# Nanobody mutations against a ribonuclease P protein

The target is the protein component of ribonuclease P from Eubacteriales, part of the enzyme that trims precursor tRNAs.

Target sequence: MTRTTALTENREFKRAYARGKTRAGKYLAVYCFRNRRNAGVNRYGLTVSKKVGNAVQRNRAKRLLRESLRLLEPRMKTGYDLVLVARTRILGARCQQVQSAMEEIFTEFGLIEGPRHD

Starting nanobody (VHH): QVQLVESGGGLVQAGDSLRLSCAASGRTFDDLAMGWFRQAPGKERERVASIIDLIDFTDYADSVKGRFTISRDNAKRTLYLQMNTLKPEDTAVYYCAARYNGDHYYWGQGTQVTVSS

The two are predicted to dock like this:
Amino acid sequence: MTRTTALTENREFKRAYARGKTRAGKYLAVYCFRNRRNAGVNRYGLTVSKKVGNAVQRNRAKRLLRESLRLLEPRMKTGYDLVLVARTRILGARCQQVQSAMEEIFTEFGLIEGPRHD
Amino acid sequence: QVQLVESGGGLVQAGDSLRLSCAASGRTFDDLAMGWFRQAPGKERERVASIIDLIDFTDYADSVKGRFTISRDNAKRTLYLQMNTLKPEDTAVYYCAARYNGDHYYWGQGTQVTVSS
Repeated sequence: MTRTTALTENREFKRAYARGKTRAGKYLAVYCFRNRRNAGVNRYGLTVSKKVGNAVQRNRAKRLLRESLRLLEPRMKTGYDLVLVARTRILGARCQQVQSAMEEIFTEFGLIEGPRHD
Repeated sequence: QVQLVESGGGLVQAGDSLRLSCAASGRTFDDLAMGWFRQAPGKERERVASIIDLIDFTDYADSVKGRFTISRDNAKRTLYLQMNTLKPEDTAVYYCAARYNGDHYYWGQGTQVTVSS
């Protein structure tokens, strides 16, 4: 059973936006919706702020989110739909900075165990 | 901290239109997930409309779809609710709400809308 699959339908994105919990940081915003149908998995969507304009910038922003998510995914609780939205400041960030910001948000949602400074 | 002030409520007749405004201060307006809620006497506060400008997202309660329109003006730091074809069941105190980083809602004081038959 996979731990993470992609969100594929627009209404799934809308549900997370409308009904999910939200946290915003410097580089990304996260919308988190508890989905009982996600037995043993999380489902995610990666998207980019409307302020990020050209295709190269948007693809880089998504890649930074994807790489950071891949590093954190093994530590995450399952049963959630997550939409991660890259903000414009992500374009100036290194992967480590994005990962740290993402980890902080996931910790605040209770999706990752343990204190950061353990 | 975010401060929200609603205006534009009042007494109108069924079928009329009304436009609510919500002035926001204290935070970066563009980053707020905002919405309108309402509470009729003796009922739970319910979501009416939501807007997330970051991703061009809007959503509405079924009871107001096609009649109400949420919008925002970033230059004026103002959230709007255009309410058309008002019905007596729309009578409530309307609240502007915002979320910024965390689970906490910031609320305005509310503005009364009364729709007579």

Numbering is sequential along each chain, not by an antibody scheme. The target site includes a helix carrying K14, Y17 and A18, a turn at G20, and a sheet carrying T22, Y31 and V85, bordered by basic K50, K51 and R87.

All structures and binding outcomes here are computed, not measured. Each trial mutates the reference, the best design so far, and is compared with it.

## CDR2 and CDR1 at the helix and sheet

Trial 1 makes I52V in CDR2, where the isoleucine rests against target Y17 and Y31. The mutation is expected to enhance affinity, and the variant becomes the reference. Valine keeps only the Y31 contact, so the benefit may come from an easier fit for the smaller side chain.

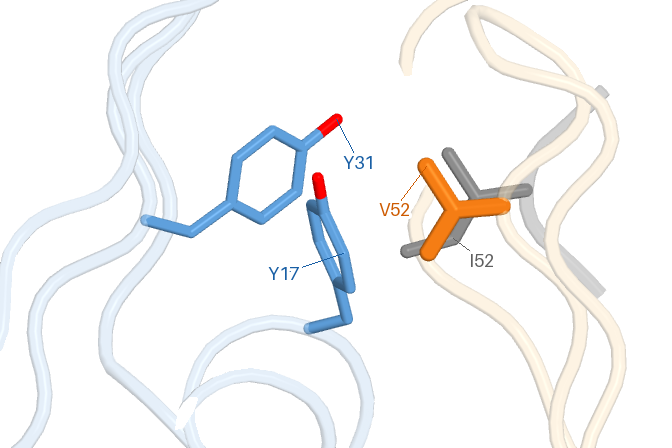
I52V beside target Y17 and Y31, with the old side chain gray, the new one orange and target residues blue. Only one of the repeated predictions is pictured each time, with dashes for its possible hydrogen bonds; the text counts only contacts that most of the models share.

Trial 2 combines S50E and Y100F. Binder S50 lies against target A18, while binder Y100 grazes target T22. The pair is computed to be unfavorable and is dropped. The model cannot place this variant reliably, so contacts offer no explanation.

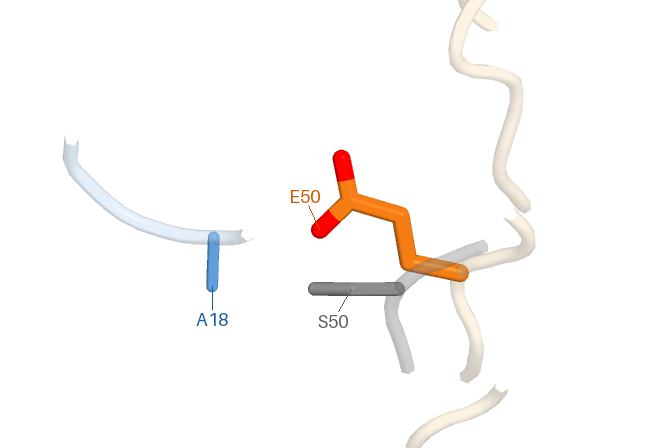
S50E beside target A18.

Trial 3 makes A33Y in CDR1 and I55T in CDR2. The alanine scarcely reaches target Y17 and T22, and the isoleucine contacts target Y17 and V85. This variant is more likely to bind, by the model, and both mutations are kept. Y33 lies against target Y17 and A18, and T55 against target T47 and V85. Binder D53 switches from target K50 to K51, and binder D56 gains a hydrogen bond to target S49. The tyrosine plausibly fills space beside the helix, though its effect is not isolated.

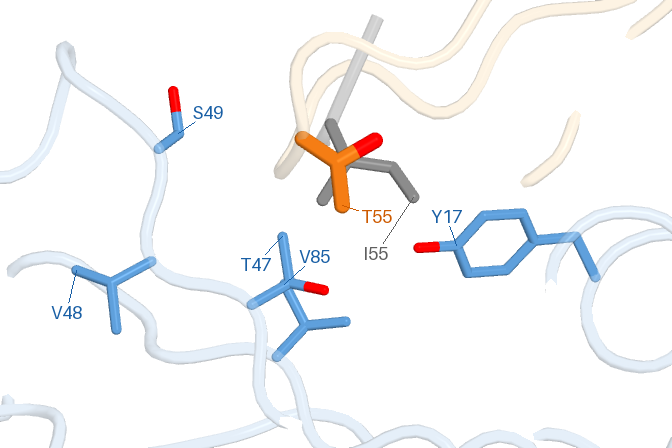
I55T among target Y17, T47, S49 and V85.

## The turn and the basic border

Trial 4 pairs D56P with R99L. The aspartate hydrogen-bonds to target S49, and the CDR3 arginine to the backbone of target A18 and G20. The pair is expected to reduce affinity sharply, and the reference stands. No dependable pose emerges. Leucine cannot make arginine's side-chain hydrogen bonds and proline may distort CDR2, but both explanations are inferences.

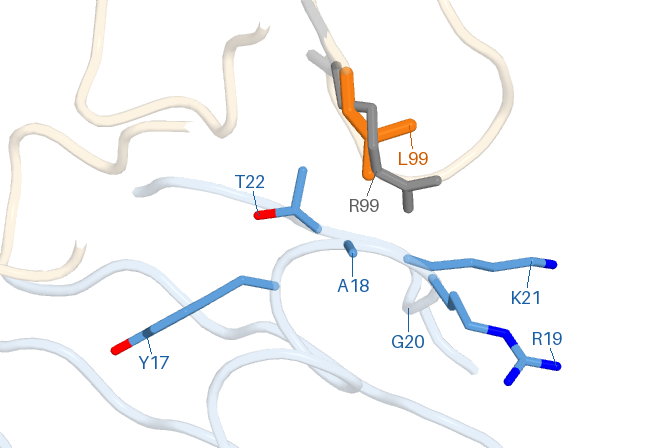
R99L beside the target stretch from Y17 to T22.

Trial 5 makes D30E and D53P, replacing aspartates that form salt bridges with target R87 and K51, respectively. Predicted affinity is about unchanged, and neither mutation is kept. E30 has no lasting partner, and P53 only brushes target Y31 and V85. Binder D31 takes over the bridge to target R87, which may cushion the losses.

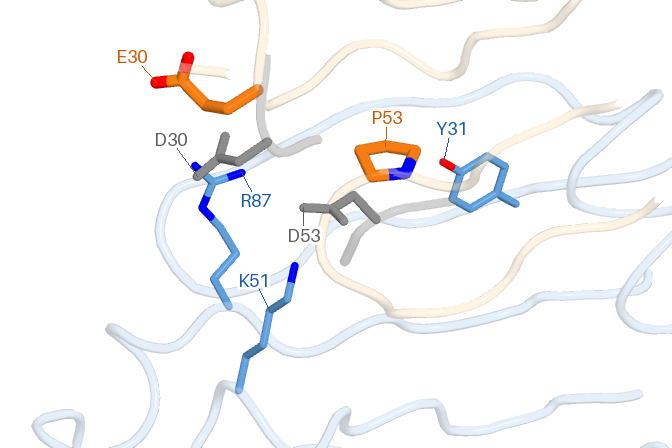
D53P and D30E with target Y31, K51 and R87.

Trial 6 makes D30V and Y33R. The aspartate pairs with target R87, and the tyrosine covers target Y17 and A18. By the model, the variant is far less likely to bind, and it is discarded. V30 hardly reaches target R87, while R33 contacts target Y31 and hydrogen-bonds to the backbone of Y17 and G20. Binder R99 loses its bond to target G20, suggesting that the arginines compete. The lost salt bridge may also matter.

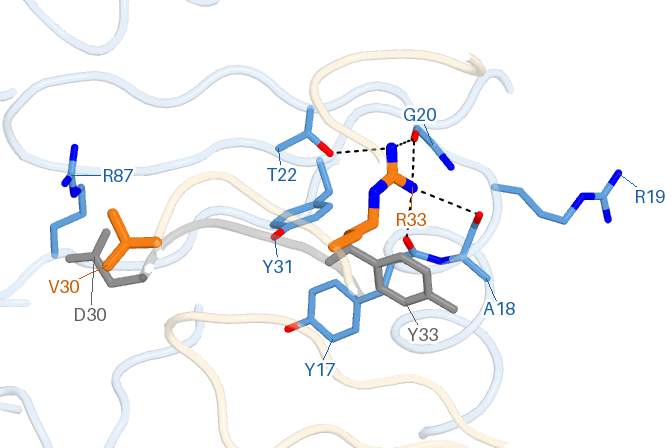
Y33R and D30V with target Y17, A18, G20, Y31 and R87.

Trial 7 combines D30E, at the salt bridge to target R87, with Y100R, at the light contact with target T22. The combination is computed to be unfavorable and is set aside. Both contacts persist, but binder D53 loses target K51, and binder Y105 loses its hydrogen bond to target A18. Added positive charge may suit this basic surface poorly.

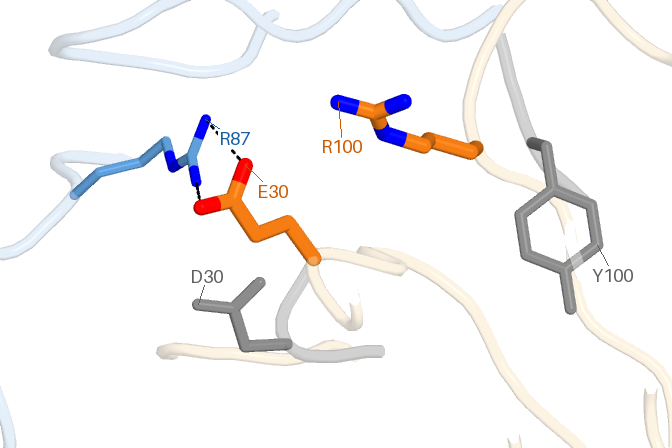
D30E and Y100R with target R87.

## CDR3 along the strand edge

Trial 8 makes F29S and D103Y. The phenylalanine has no persistent target contact, and the aspartate lies against target K21. The pair is expected to enhance affinity and enters the reference. S29 stays unengaged, while Y103 spreads over target G20 and K21. Binder D53 returns from target K51 to K50, and binder L54 gains a backbone hydrogen bond with that lysine. The broader aromatic contact is a plausible cause, although S29 could act indirectly.

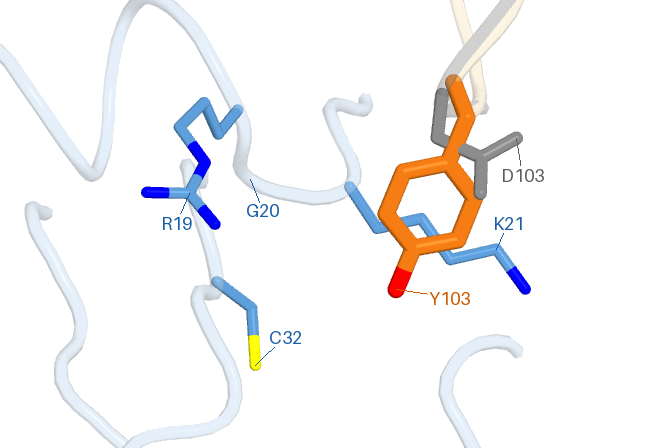
D103Y beside target R19, G20, K21 and C32.

Trial 9 makes R99L and G102Q. The arginine hydrogen-bonds to the backbone of target Y17, A18 and G20, and the glycine backbone pairs with target T22. The result is computed to be strongly unfavorable, so the reference is retained. Q102 preserves the backbone pairing, whereas L99 merely leans on target T22. Losing the arginine's hydrogen bonds is the likelier cost, since exposed carbonyls at a helix end suit a positively charged donor.

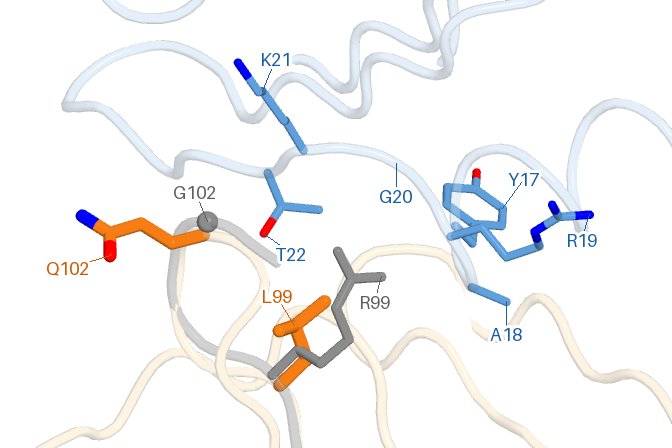
R99L and G102Q along target Y17 through T22.

## Side chains across the helix and sheet

Trial 10 makes D53N and F57G. The aspartate bridges to target K50, and the phenylalanine sits against target N10, F13, K14 and Y17. The variant is about as likely to bind, by the model, and is not adopted. G57 gives up the helix contacts, while the N53 backbone bonds to target K51. A new salt bridge from binder D56 to that lysine may compensate.

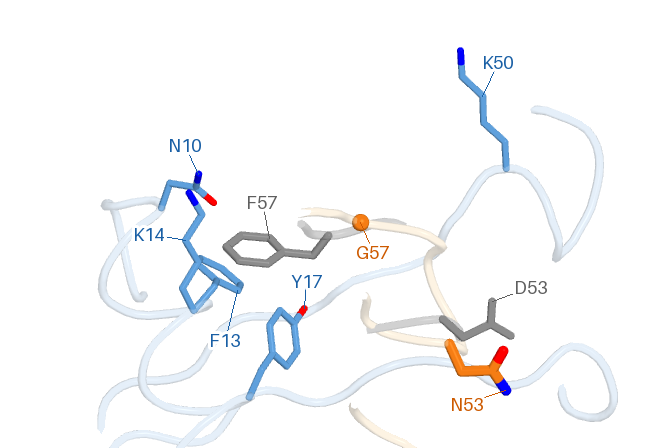
F57G and D53N with target N10, F13, K14, Y17 and K50.

Trial 11 introduces Y33W and T55Q. The tyrosine contacts target Y17 and A18, and the threonine target V85. These mutations are expected to reduce affinity and are dropped. Both new residues keep those partners, and Q55 adds a hydrogen bond to target T47. However, binder D30 and D56 lose salt bridges, although binder D31 gains one. The bulkier side chains may displace their loops.

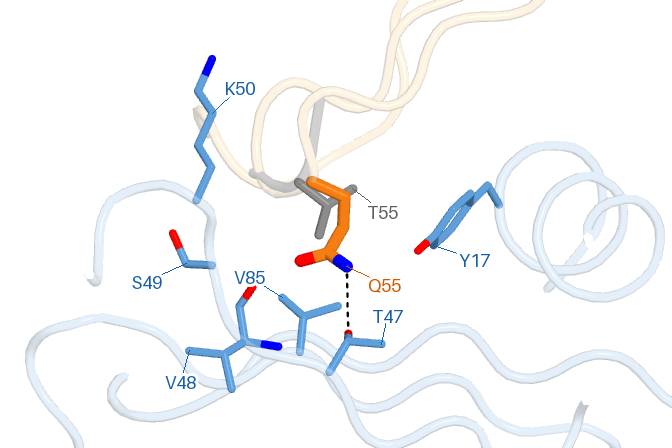
T55Q among target Y17, T47, S49, K50 and V85.

Trial 12 makes L54M and F57V. The leucine touches target V85 and shares a backbone hydrogen bond with target K50, while the phenylalanine lies along the helix. The pair is computed to be roughly neutral, leaving the reference in place. M54 keeps the leucine's contacts and adds target A29 and R87, whereas V57 retains only target K14 and Y17. A gain on the sheet may offset a loss on the helix.

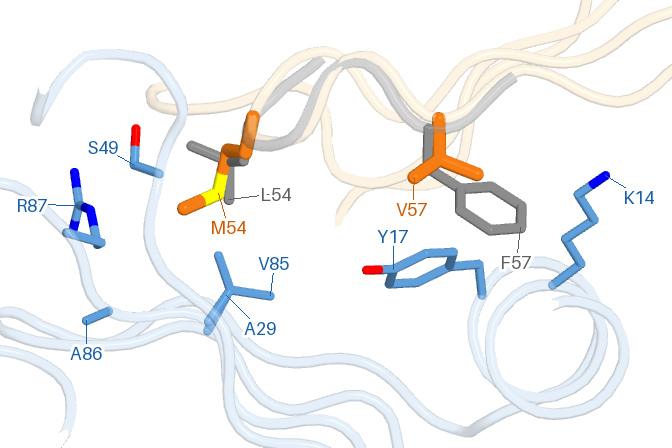
L54M and F57V with target K14, Y17, A29, V85 and R87.

Trial 13 exchanges residue types through Y33R and R99Y. The tyrosine rests on target Y17 and A18, and the arginine bonds to the backbone there and at G20. A large reduction in affinity is expected, and the exchange is rejected. R33 takes over those hydrogen bonds, while Y99 lies against target K21 and T22. Supplying the same bonds from another loop apparently cannot replace the original arrangement.

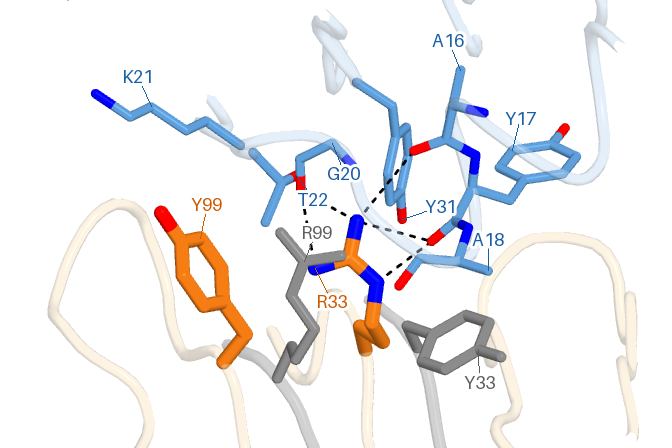
Y33R and R99Y with target Y17, A18, G20, K21 and T22.

Trial 14 makes F57P alone, replacing the ring that contacts target N10, F13, K14 and Y17. The variant is much less likely to bind, by the model, and is not kept. P57 touches only target Y17, and binder D53 loses its hold on target K50. Because glycine and valine are tolerated here in paired mutations, proline's backbone constraint is a likelier cause than ring loss alone.

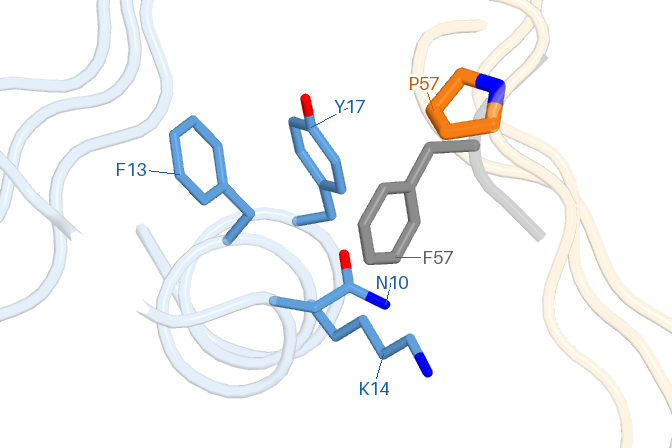
F57P beside target N10, F13, K14 and Y17.

Trial 15 makes R99S alone, at the arginine that bonds to the backbone of target Y17, A18 and G20. The mutation is computed to be unfavorable and is discarded. Serine finds no stable partner, and the nanobody shifts, with binder L32 leaving target T22, R23 and A24. This isolates the arginine's contribution and suggests that it helps position the binder.

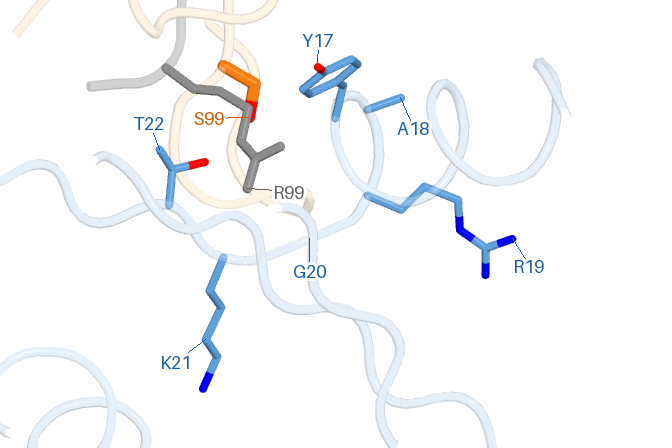
R99S beside target Y17 through T22.

Trial 16 combines D53P and L54M. Both original residues hydrogen-bond with target K50. The aspartate also forms a salt bridge with it, and the leucine touches target V85. The pair is expected to enhance affinity and becomes the reference. P53 makes a backbone hydrogen bond to target K51, and M54 spans target A29, V85 and R87. Methionine may cover the sheet better while proline steadies the loop. Each appears earlier in a neutral pair, so context seems to matter and neither earns sole credit.

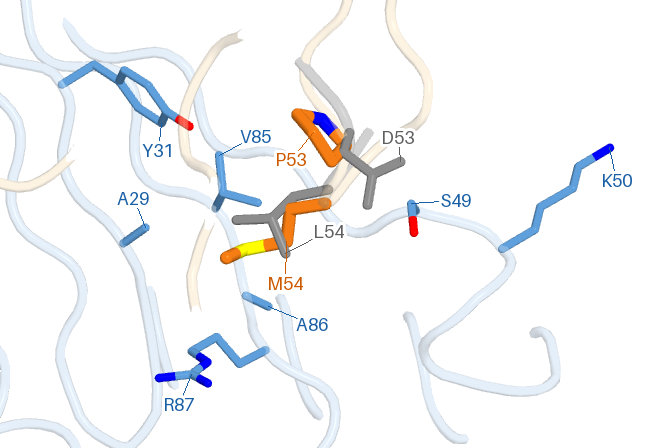
L54M and D53P with target A29, Y31, K50, V85 and R87.

## The whole interface

The trial 16 variant is the best overall, carrying F29S, A33Y, I52V, D53P, L54M, I55T and D103Y. By the model, it is far more likely to bind than the starting nanobody, and its interface is predicted with confidence.

Final sequence: QVQLVESGGGLVQAGDSLRLSCAASGRTSDDLYMGWFRQAPGKERERVASIVPMTDFTDYADSVKGRFTISRDNAKRTLYLQMNTLKPEDTAVYYCAARYNGYHYYWGQGTQVTVSS

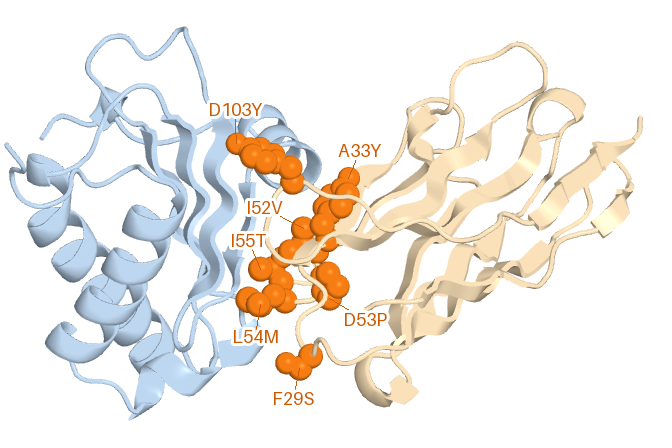
The final complex, with the target pale blue, the binder pale orange and side chains that differ from the start as orange spheres.

The predictions favor arginine at binder position 99, donating hydrogen bonds to the backbone of target Y17, A18 and G20. Nearby they favor tyrosine at 33 against the helix and at 103 over target G20 and K21, though both come from paired mutations. Binder L32 covers the sheet, and the binder G102 backbone pairs with target T22.

In CDR2, the favored combination is compact V52 and T55, proline at 53 and a flexible, hydrophobic methionine at 54 reaching across target V85. Acidic binder residues complement the basic border, with D30, D56 and D59 meeting target R87, K51 and K14, respectively.

The predictions argue most directly against replacing binder R99 or putting proline at 57. With less certainty, because other mutations accompany them, they also disfavor arginine or tryptophan at 33, glutamine at 55 and arginine at 100.